User: How can a small binder cover exposed hydrophobic side chains while also satisfying the charges and backbone groups around them? That is the problem posed by UPF0102 protein AB201_00190.

Target: MYNKNFFKEPTEKQKIGQIGEDSACKWLEKEGYRVIERNYLKKWGEIDIVATKGNKIHFIEVKSVSRNLSDVTHVTSVAEQSSLMGRQSEGDYRAEDNMHPWKLKRLGRAVQSYFLDRNVSDETDWQFDIVTVHIDMSKRLSRVFFIPDIVL

Starting minibinder: SVRESFIRELRRLAREYPEASDVFEKAIRGAEAYSDEDFELISDVFFEFLAMNVMAFERRSRRRRGRRPRTLVMHLDENGNVRLELQ

Backbone model:
Amino acid sequence: MYNKNFFKEPTEKQKIGQIGEDSACKWLEKEGYRVIERNYLKKWGEIDIVATKGNKIHFIEVKSVSRNLSDVTHVTSVAEQSSLMGRQSEGDYRAEDNMHPWKLKRLGRAVQSYFLDRNVSDETDWQFDIVTVHIDMSKRLSRVFFIPDIVL
Amino acid sequence: SVRESFIRELRRLAREYPEASDVFEKAIRGAEAYSDEDFELISDVFFEFLAMNVMAFERRSRRRRGRRPRTLVMHLDENGNVRLELQ
């Protein structure tokens, strides 16, 4: 057991994250985006994918989730999905409690840093998007959900 | 469905808060792009993204008016009924 799980090997979470980002990039390219940078990292914030489509820069966060994809196609009620979204069942769900407001600040700082580092014109159009990737490790399948910026 | 319930609540919020109707109308169009099944899989992320955008809108409006920013809250019951409130 100890010899199979050395820290030199990627963890299951790291494998899921890598598969998710790769799947997101493949999906984006297929949909006409041009991925120009991945894993833009600064001390104060990070951007998973930078892509362009038309005259707009897309700053993309990738969320990877491990799940059984065959069960997903047959869900008929929220109760059957409660294991997938259990934190929202029969109760209040406040943005402040479940979305970390400092994440919004970190994203903003990373975008500002990107514009400066890459000499991008202040007038360049841009938006945030989220890509969610559901990954079935046993079947080696993934599904990509694109959630574009819905404000503006 | 969860998606239909979510959209009904977004329509209600767009009427109740006409100053923010553009935010909610855009969210309606976003939710309409999914099937019922797909939306149920990502509704938590969709809500989080919407809530972040509402917070950004509230910060712009609050600064000019000196009011405390409101927070979007979602209630989801076992039957898939969604209720959204701006508190």

Reply: This 87-residue binder lays its third helix across the target and pairs its first strand with the target's backbone. The structures are computed, so every effect on binding is a prediction rather than a measurement.

User: What does Phe49Ala do in that helix?

Reply: The design ranks far better and becomes the current lead. Phenylalanine contacts target Phe128, Ile130, Ile147 and Asp149, whereas alanine meets Ile150. The binder shifts, bringing its Met52 against target Ile150 and its Met55 against target Leu104. The ring probably keeps the helix from seating well.

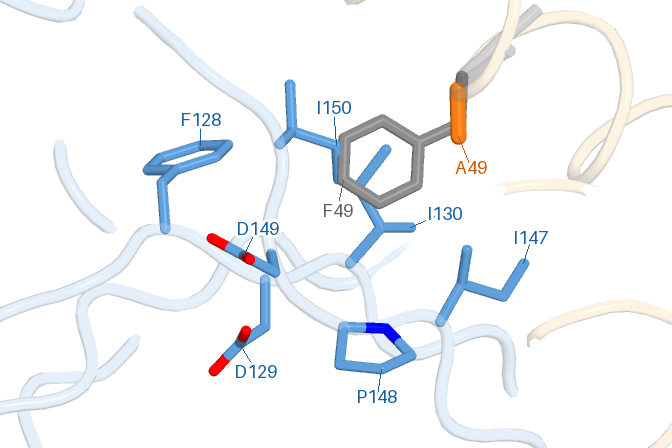
Phe49Ala, with the old side chain gray, the new one orange, and target residues including Phe128, Ile147 and Ile150 blue. In every panel, a dashed line is a polar contact in that particular model; the text counts only contacts that most of the models share.

User: And Val45Asn/Leu76Ile, on that lead?

Reply: Computed binding drops sharply. Helix position 45 trades target Lys63 and Ile147 for Thr132, and strand position 76 loses its backbone hydrogen bond to target Gly91. Either a polar amide in greasy surroundings or weaker strand pairing could be responsible.

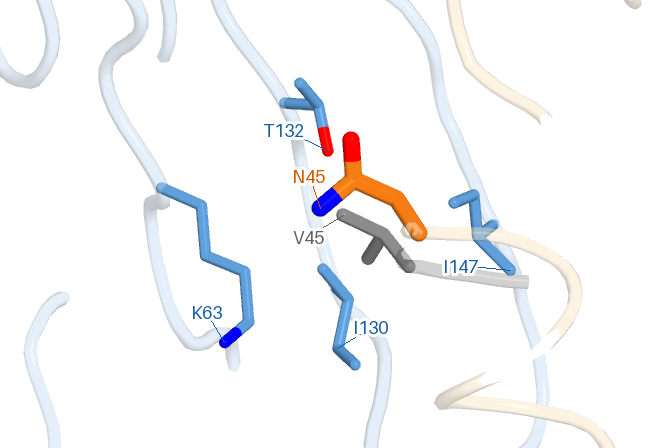
Val45Asn with target Lys63, Thr132 and Ile147.

User: How does Leu41Tyr/Ala56Lys fare?

Reply: It ranks far worse. In the lead, these helix residues touch target Phe145 and Val151, respectively. Larger, more polar replacements may not fit, but the variant cannot be placed reliably.

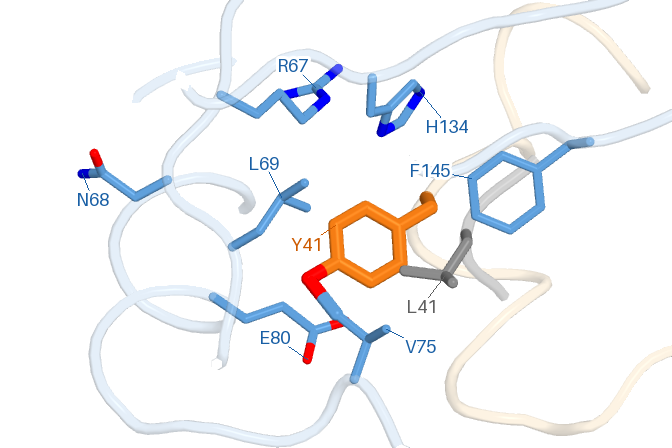
Leu41Tyr with target Arg67, His134 and Phe145.

User: What about Met55Arg?

Reply: It is predicted to be harmful. Methionine lies against target Met99, Pro101 and Leu104, and arginine keeps only Pro101. Lost hydrophobic packing may outweigh the new contacts of binder Glu48 with target Asn98 and Met99.

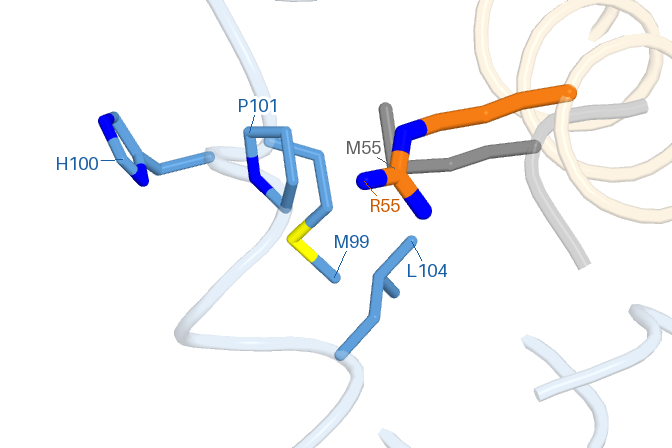
Met55Arg with target Met99, Pro101 and Leu104.

User: And Asp38Tyr, early in the same helix?

Reply: This is expected to reduce affinity greatly. Aspartate forms a salt bridge with target Arg143 and touches Phe145. Neutral tyrosine cannot replace that charge pair, a likely cause, although its own contacts are uncertain.

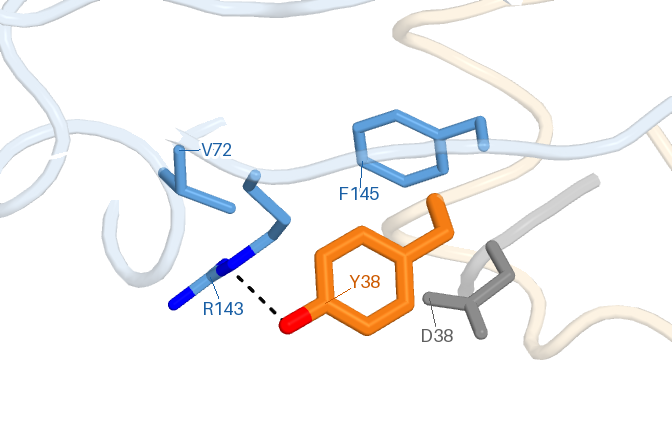
Asp38Tyr with target Arg143 and Phe145.

User: What happens with Glu48Leu/Met52Leu?

Reply: The design is far inferior by the score. Mid-helix, the lead's Glu48 pairs with target Lys63 and Lys103, while its Met52 nestles against target Met99, Leu104 and Ile150. Losing the charge or the flexible chain could matter, but no dependable arrangement emerges.

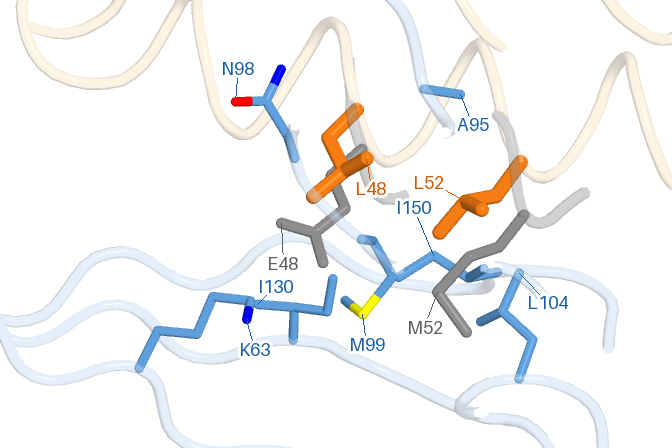
Glu48Leu/Met52Leu with target Lys63, Met99, Leu104 and Ile150.

User: And Asp38Pro/Ala56Arg?

Reply: It ranks far worse. Proline removes the charge facing target Arg143 and may disturb the helix, while arginine may crowd target Val151. The modelled placement is too uncertain to tell.

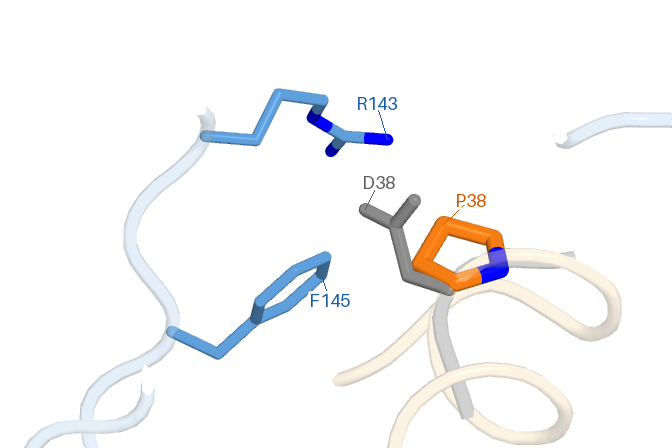
Asp38Pro overlaid on the lead's pose, with target Arg143 and Phe145.

User: What does Arg59Tyr/Leu76Trp do?

Reply: Computed binding goes down. Tryptophan keeps the backbone bond to target Gly91 and adds contacts including Leu84 and Tyr93. However, tyrosine finds no stable partner, and neighboring binder Arg60 loses its hydrogen bond to target Leu152. Losses along the helix may outweigh the strand's gains.

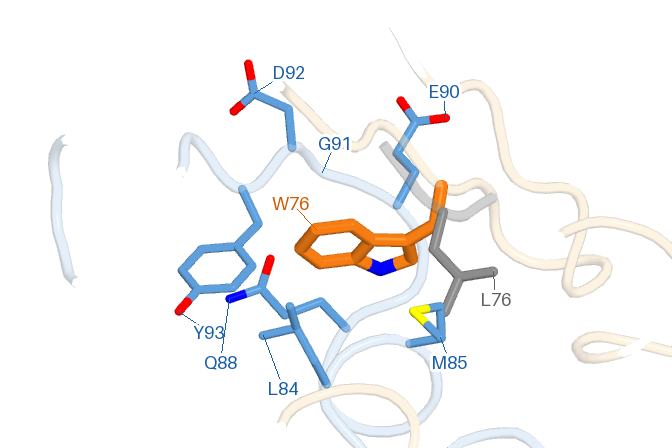
Leu76Trp with target Leu84, Gly91 and Tyr93.

User: How about Glu40Ala/Glu78Arg?

Reply: It ranks better, and both mutations join the current lead. Loop position 78 no longer holds a negative charge near target Glu90, though arginine only grazes Ser89 and Glu90. Helix position 40 has no consistent contact either way. Relieved repulsion is plausible, but neither mutation is assessed alone.

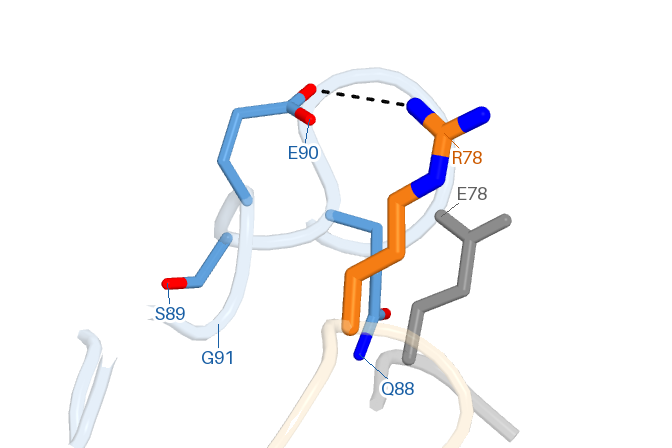
Glu78Arg with target Ser89 and Glu90.

User: And Tyr34Glu/Asp38Glu?

Reply: The pair is predicted to be very harmful. Loop position 34 loses its hydrogen bond to the backbone of target Phe146. Binder Glu38 still touches target Phe145 but misses the Arg143 salt bridge, suggesting that reach matters as well as charge.

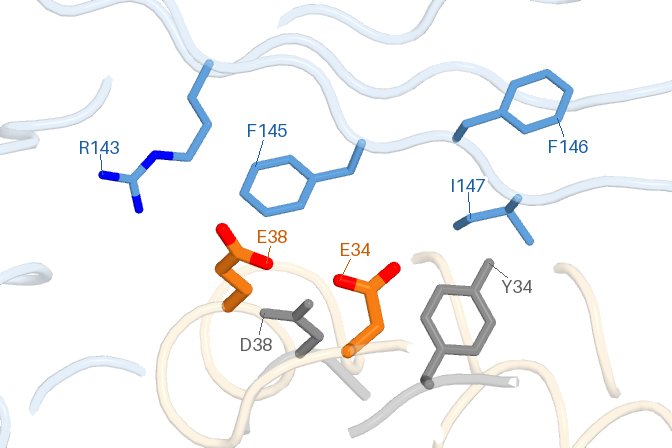
Tyr34Glu/Asp38Glu with target Arg143, Phe145 and Phe146.

User: What about Arg60Val/Leu72Gln?

Reply: Computed binding falls steeply. Strand position 72 gains a backbone bond to target Ala95, but valine cannot reproduce arginine's hydrogen bond to the target's Leu152 backbone. Binder Leu41 and Met74 also leave target Phe145 and Tyr93, respectively, which may add to the cost.

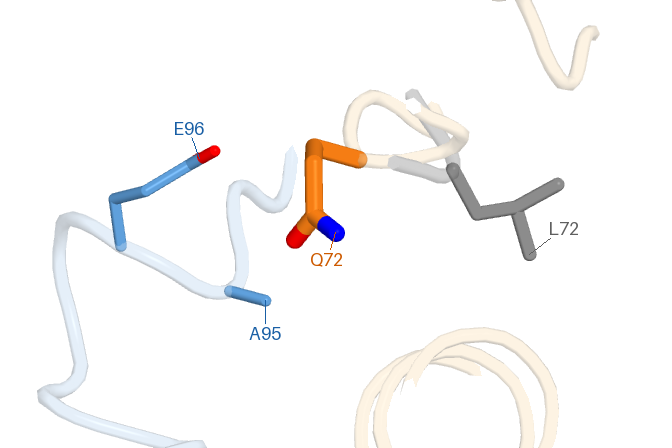
Leu72Gln with target Ala95 and Glu96, the old binder overlaid on the new pose.

User: How does Met74Gln/Arg78Asp compare?

Reply: It is inferior by the score. Glutamine gives up methionine's packing against target Tyr93, and aspartate makes no lasting contact. The binder shifts, and its His75 loses a hydrogen bond to target Asp92. Lost packing or renewed negative charge in the loop could explain it.

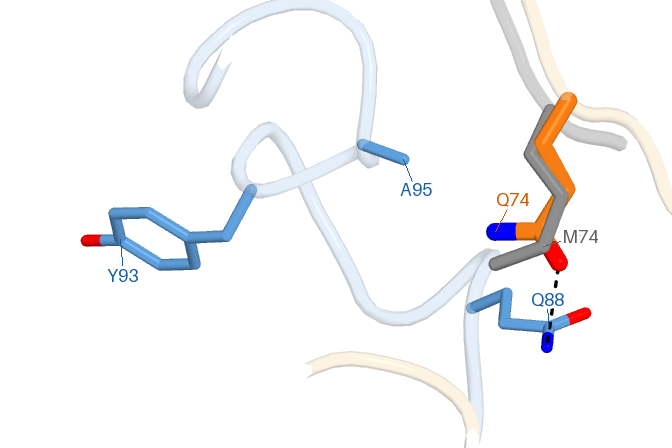
Met74Gln with target Gln88, Tyr93 and Ala95.

User: And Ser43Leu/Phe46Met, in the third helix?

Reply: This is expected to enhance affinity, and both mutations enter the current lead. Leucine reaches target Gln88, where serine has no partner. Methionine settles against target Ile147, which phenylalanine only brushes. Binder Arg78 also gains a backbone hydrogen bond to target Glu90. Closer packing probably helps, with the credit belonging to the pair.

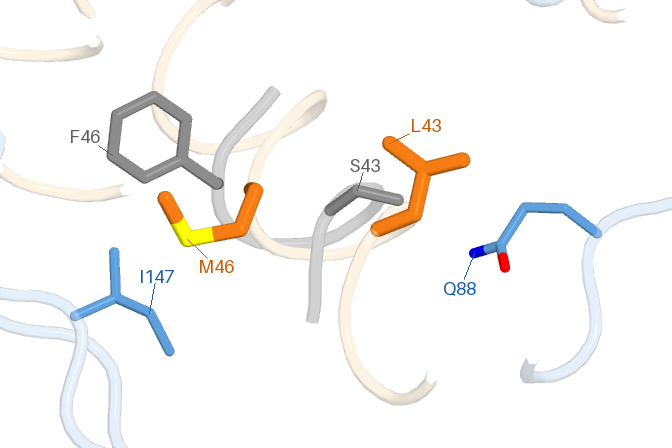
Ser43Leu/Phe46Met with target Gln88 and Ile147.

User: What does Ala56Leu/Thr71Asn do?

Reply: It ranks far worse. Position 56 exchanges target Val151 for Leu104 and Leu152, while strand position 71 swaps a hydrogen bond to target Glu96 for contact with Ala95. Either the added bulk or the missing bond may be costly.

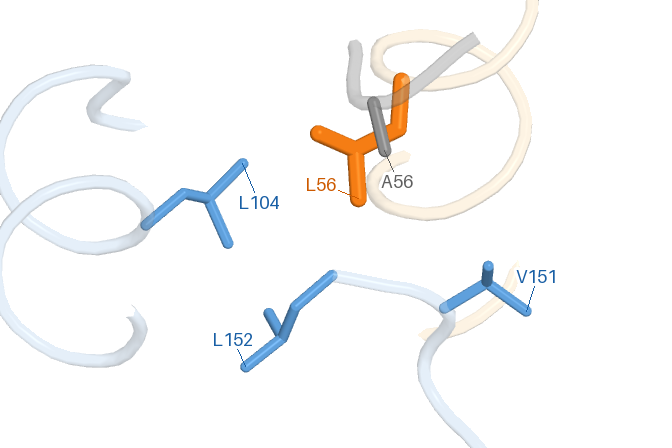
Ala56Leu with target Leu104, Val151 and Leu152.

User: And Ala49Lys/Arg78Pro?

Reply: A large loss of affinity is expected. Lysine lies along target Ile147 and Ile150 and hydrogen-bonds to the Pro148 backbone, but partly burying its charge may be unfavorable. Proline still touches target Glu90, yet loses both the salt bridge and the backbone hydrogen bond.

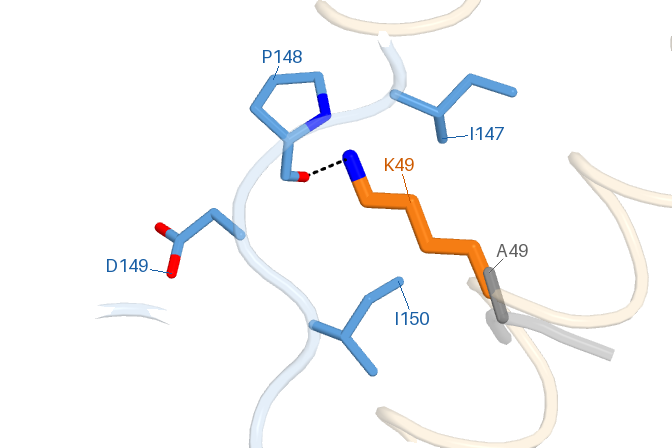
Ala49Lys with target Ile147, Pro148 and Ile150.

User: How about Ile42Phe/Arg60Leu?

Reply: By the score, it is far inferior. Position 42 contacts target Phe145 either way, but leucine loses the hydrogen bond to target Leu152, and binder Glu48 loses its bridge to target Lys103. This again suggests a role for binder Arg60, without isolating it.

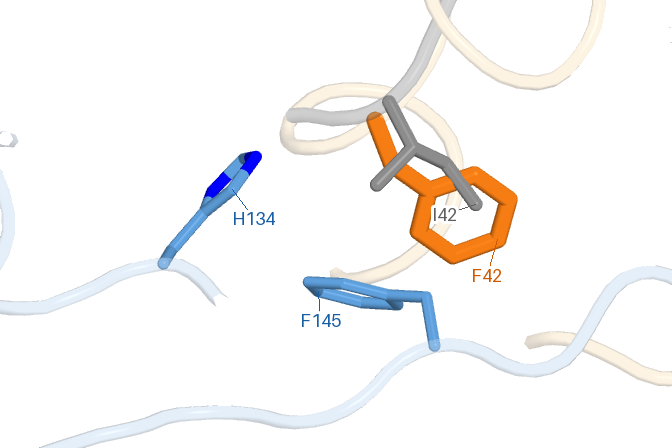
Ile42Phe with target His134 and Phe145.

User: What does Met55Arg do on the current lead?

Reply: Computed binding is about unchanged, and methionine stays. Arginine keeps target Leu104 but leaves Met99, His100 and Pro101, and salt bridges to target Lys103 and Glu90 disappear. Binder Ala49 and Leu76 gain contacts with target Ile150 and Ser89. These changes don't clearly explain why the mutation is tolerated here.

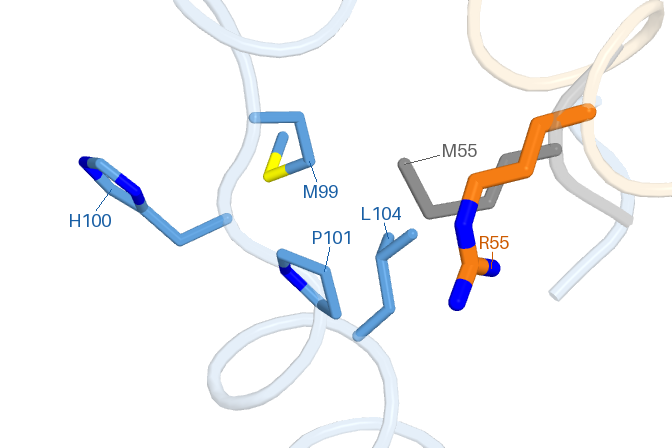
Met55Arg with target Met99, His100, Pro101 and Leu104.

User: And Phe47Arg/Val73Leu?

Reply: It is predicted to be harmless, but is not carried forward. Helix position 47 keeps target Ala95 and loses Tyr93 and Arg94, while strand position 73 moves from target Arg94 to Glu96. The binder shifts, shedding backbone bonds to target Tyr93 and Ala95. New packing around target Met85 may compensate.

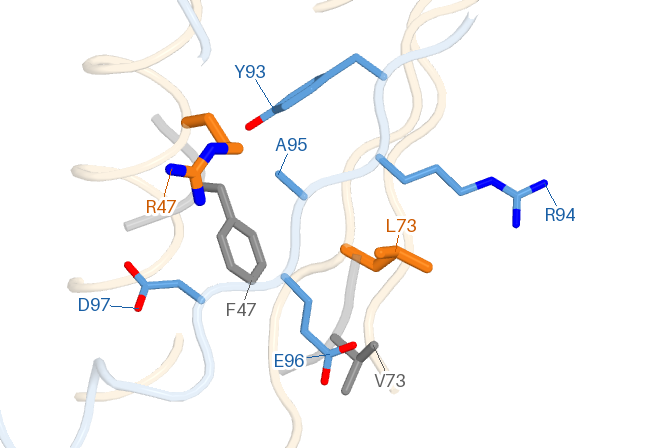
Phe47Arg/Val73Leu with target Tyr93, Arg94, Ala95 and Glu96.

User: Which design ranks best overall?

Reply: The one carrying Glu40Ala/Ser43Leu/Phe46Met/Phe49Ala/Glu78Arg, which ranks far better than the start.

Its sequence: SVRESFIRELRRLAREYPEASDVFEKAIRGAEAYSDEDFALILDVMFEALAMNVMAFERRSRRRRGRRPRTLVMHLDRNGNVRLELQ

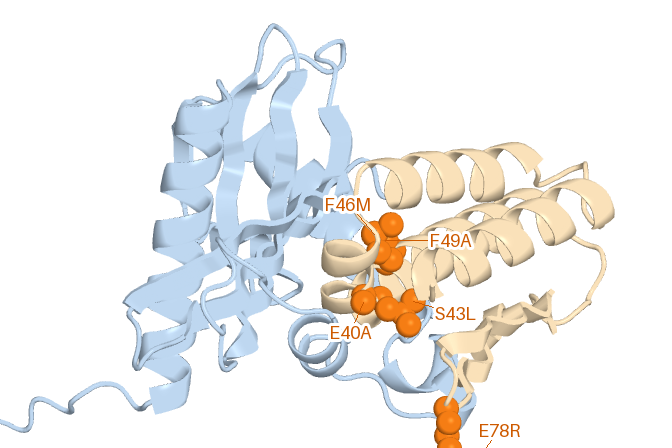
The final complex, with the target pale blue, the binder pale orange and the mutated side chains as orange spheres.

User: What does this target want from a binder?

Reply: The predictions favor a closely seated hydrophobic helix: binder Leu41 and Ile42 on target Phe145, binder Val45 and Met46 on target Ile147, and binder Met52 against target Met99 and Leu104. They strongly favor alanine over phenylalanine at binder position 49, and paired mutations suggest keeping 56 small too.

Around that core, they favor binder Asp38 facing target Arg143, binder Glu48 facing the target's lysines, and hydrogen bonds from binder Tyr34 and Arg60 to the target's backbone. Along the paired strand and its loop, they favor binder Met74 on target Tyr93 and arginine near target Glu90. Binder positions 47, 55 and 73 look more tolerant, depending on context.

They argue against bulk where the helix sits close, polar groups at its hydrophobic core, and removing or lengthening the anchoring acids. Most of that evidence comes from double mutations, so individual contributions remain inferences.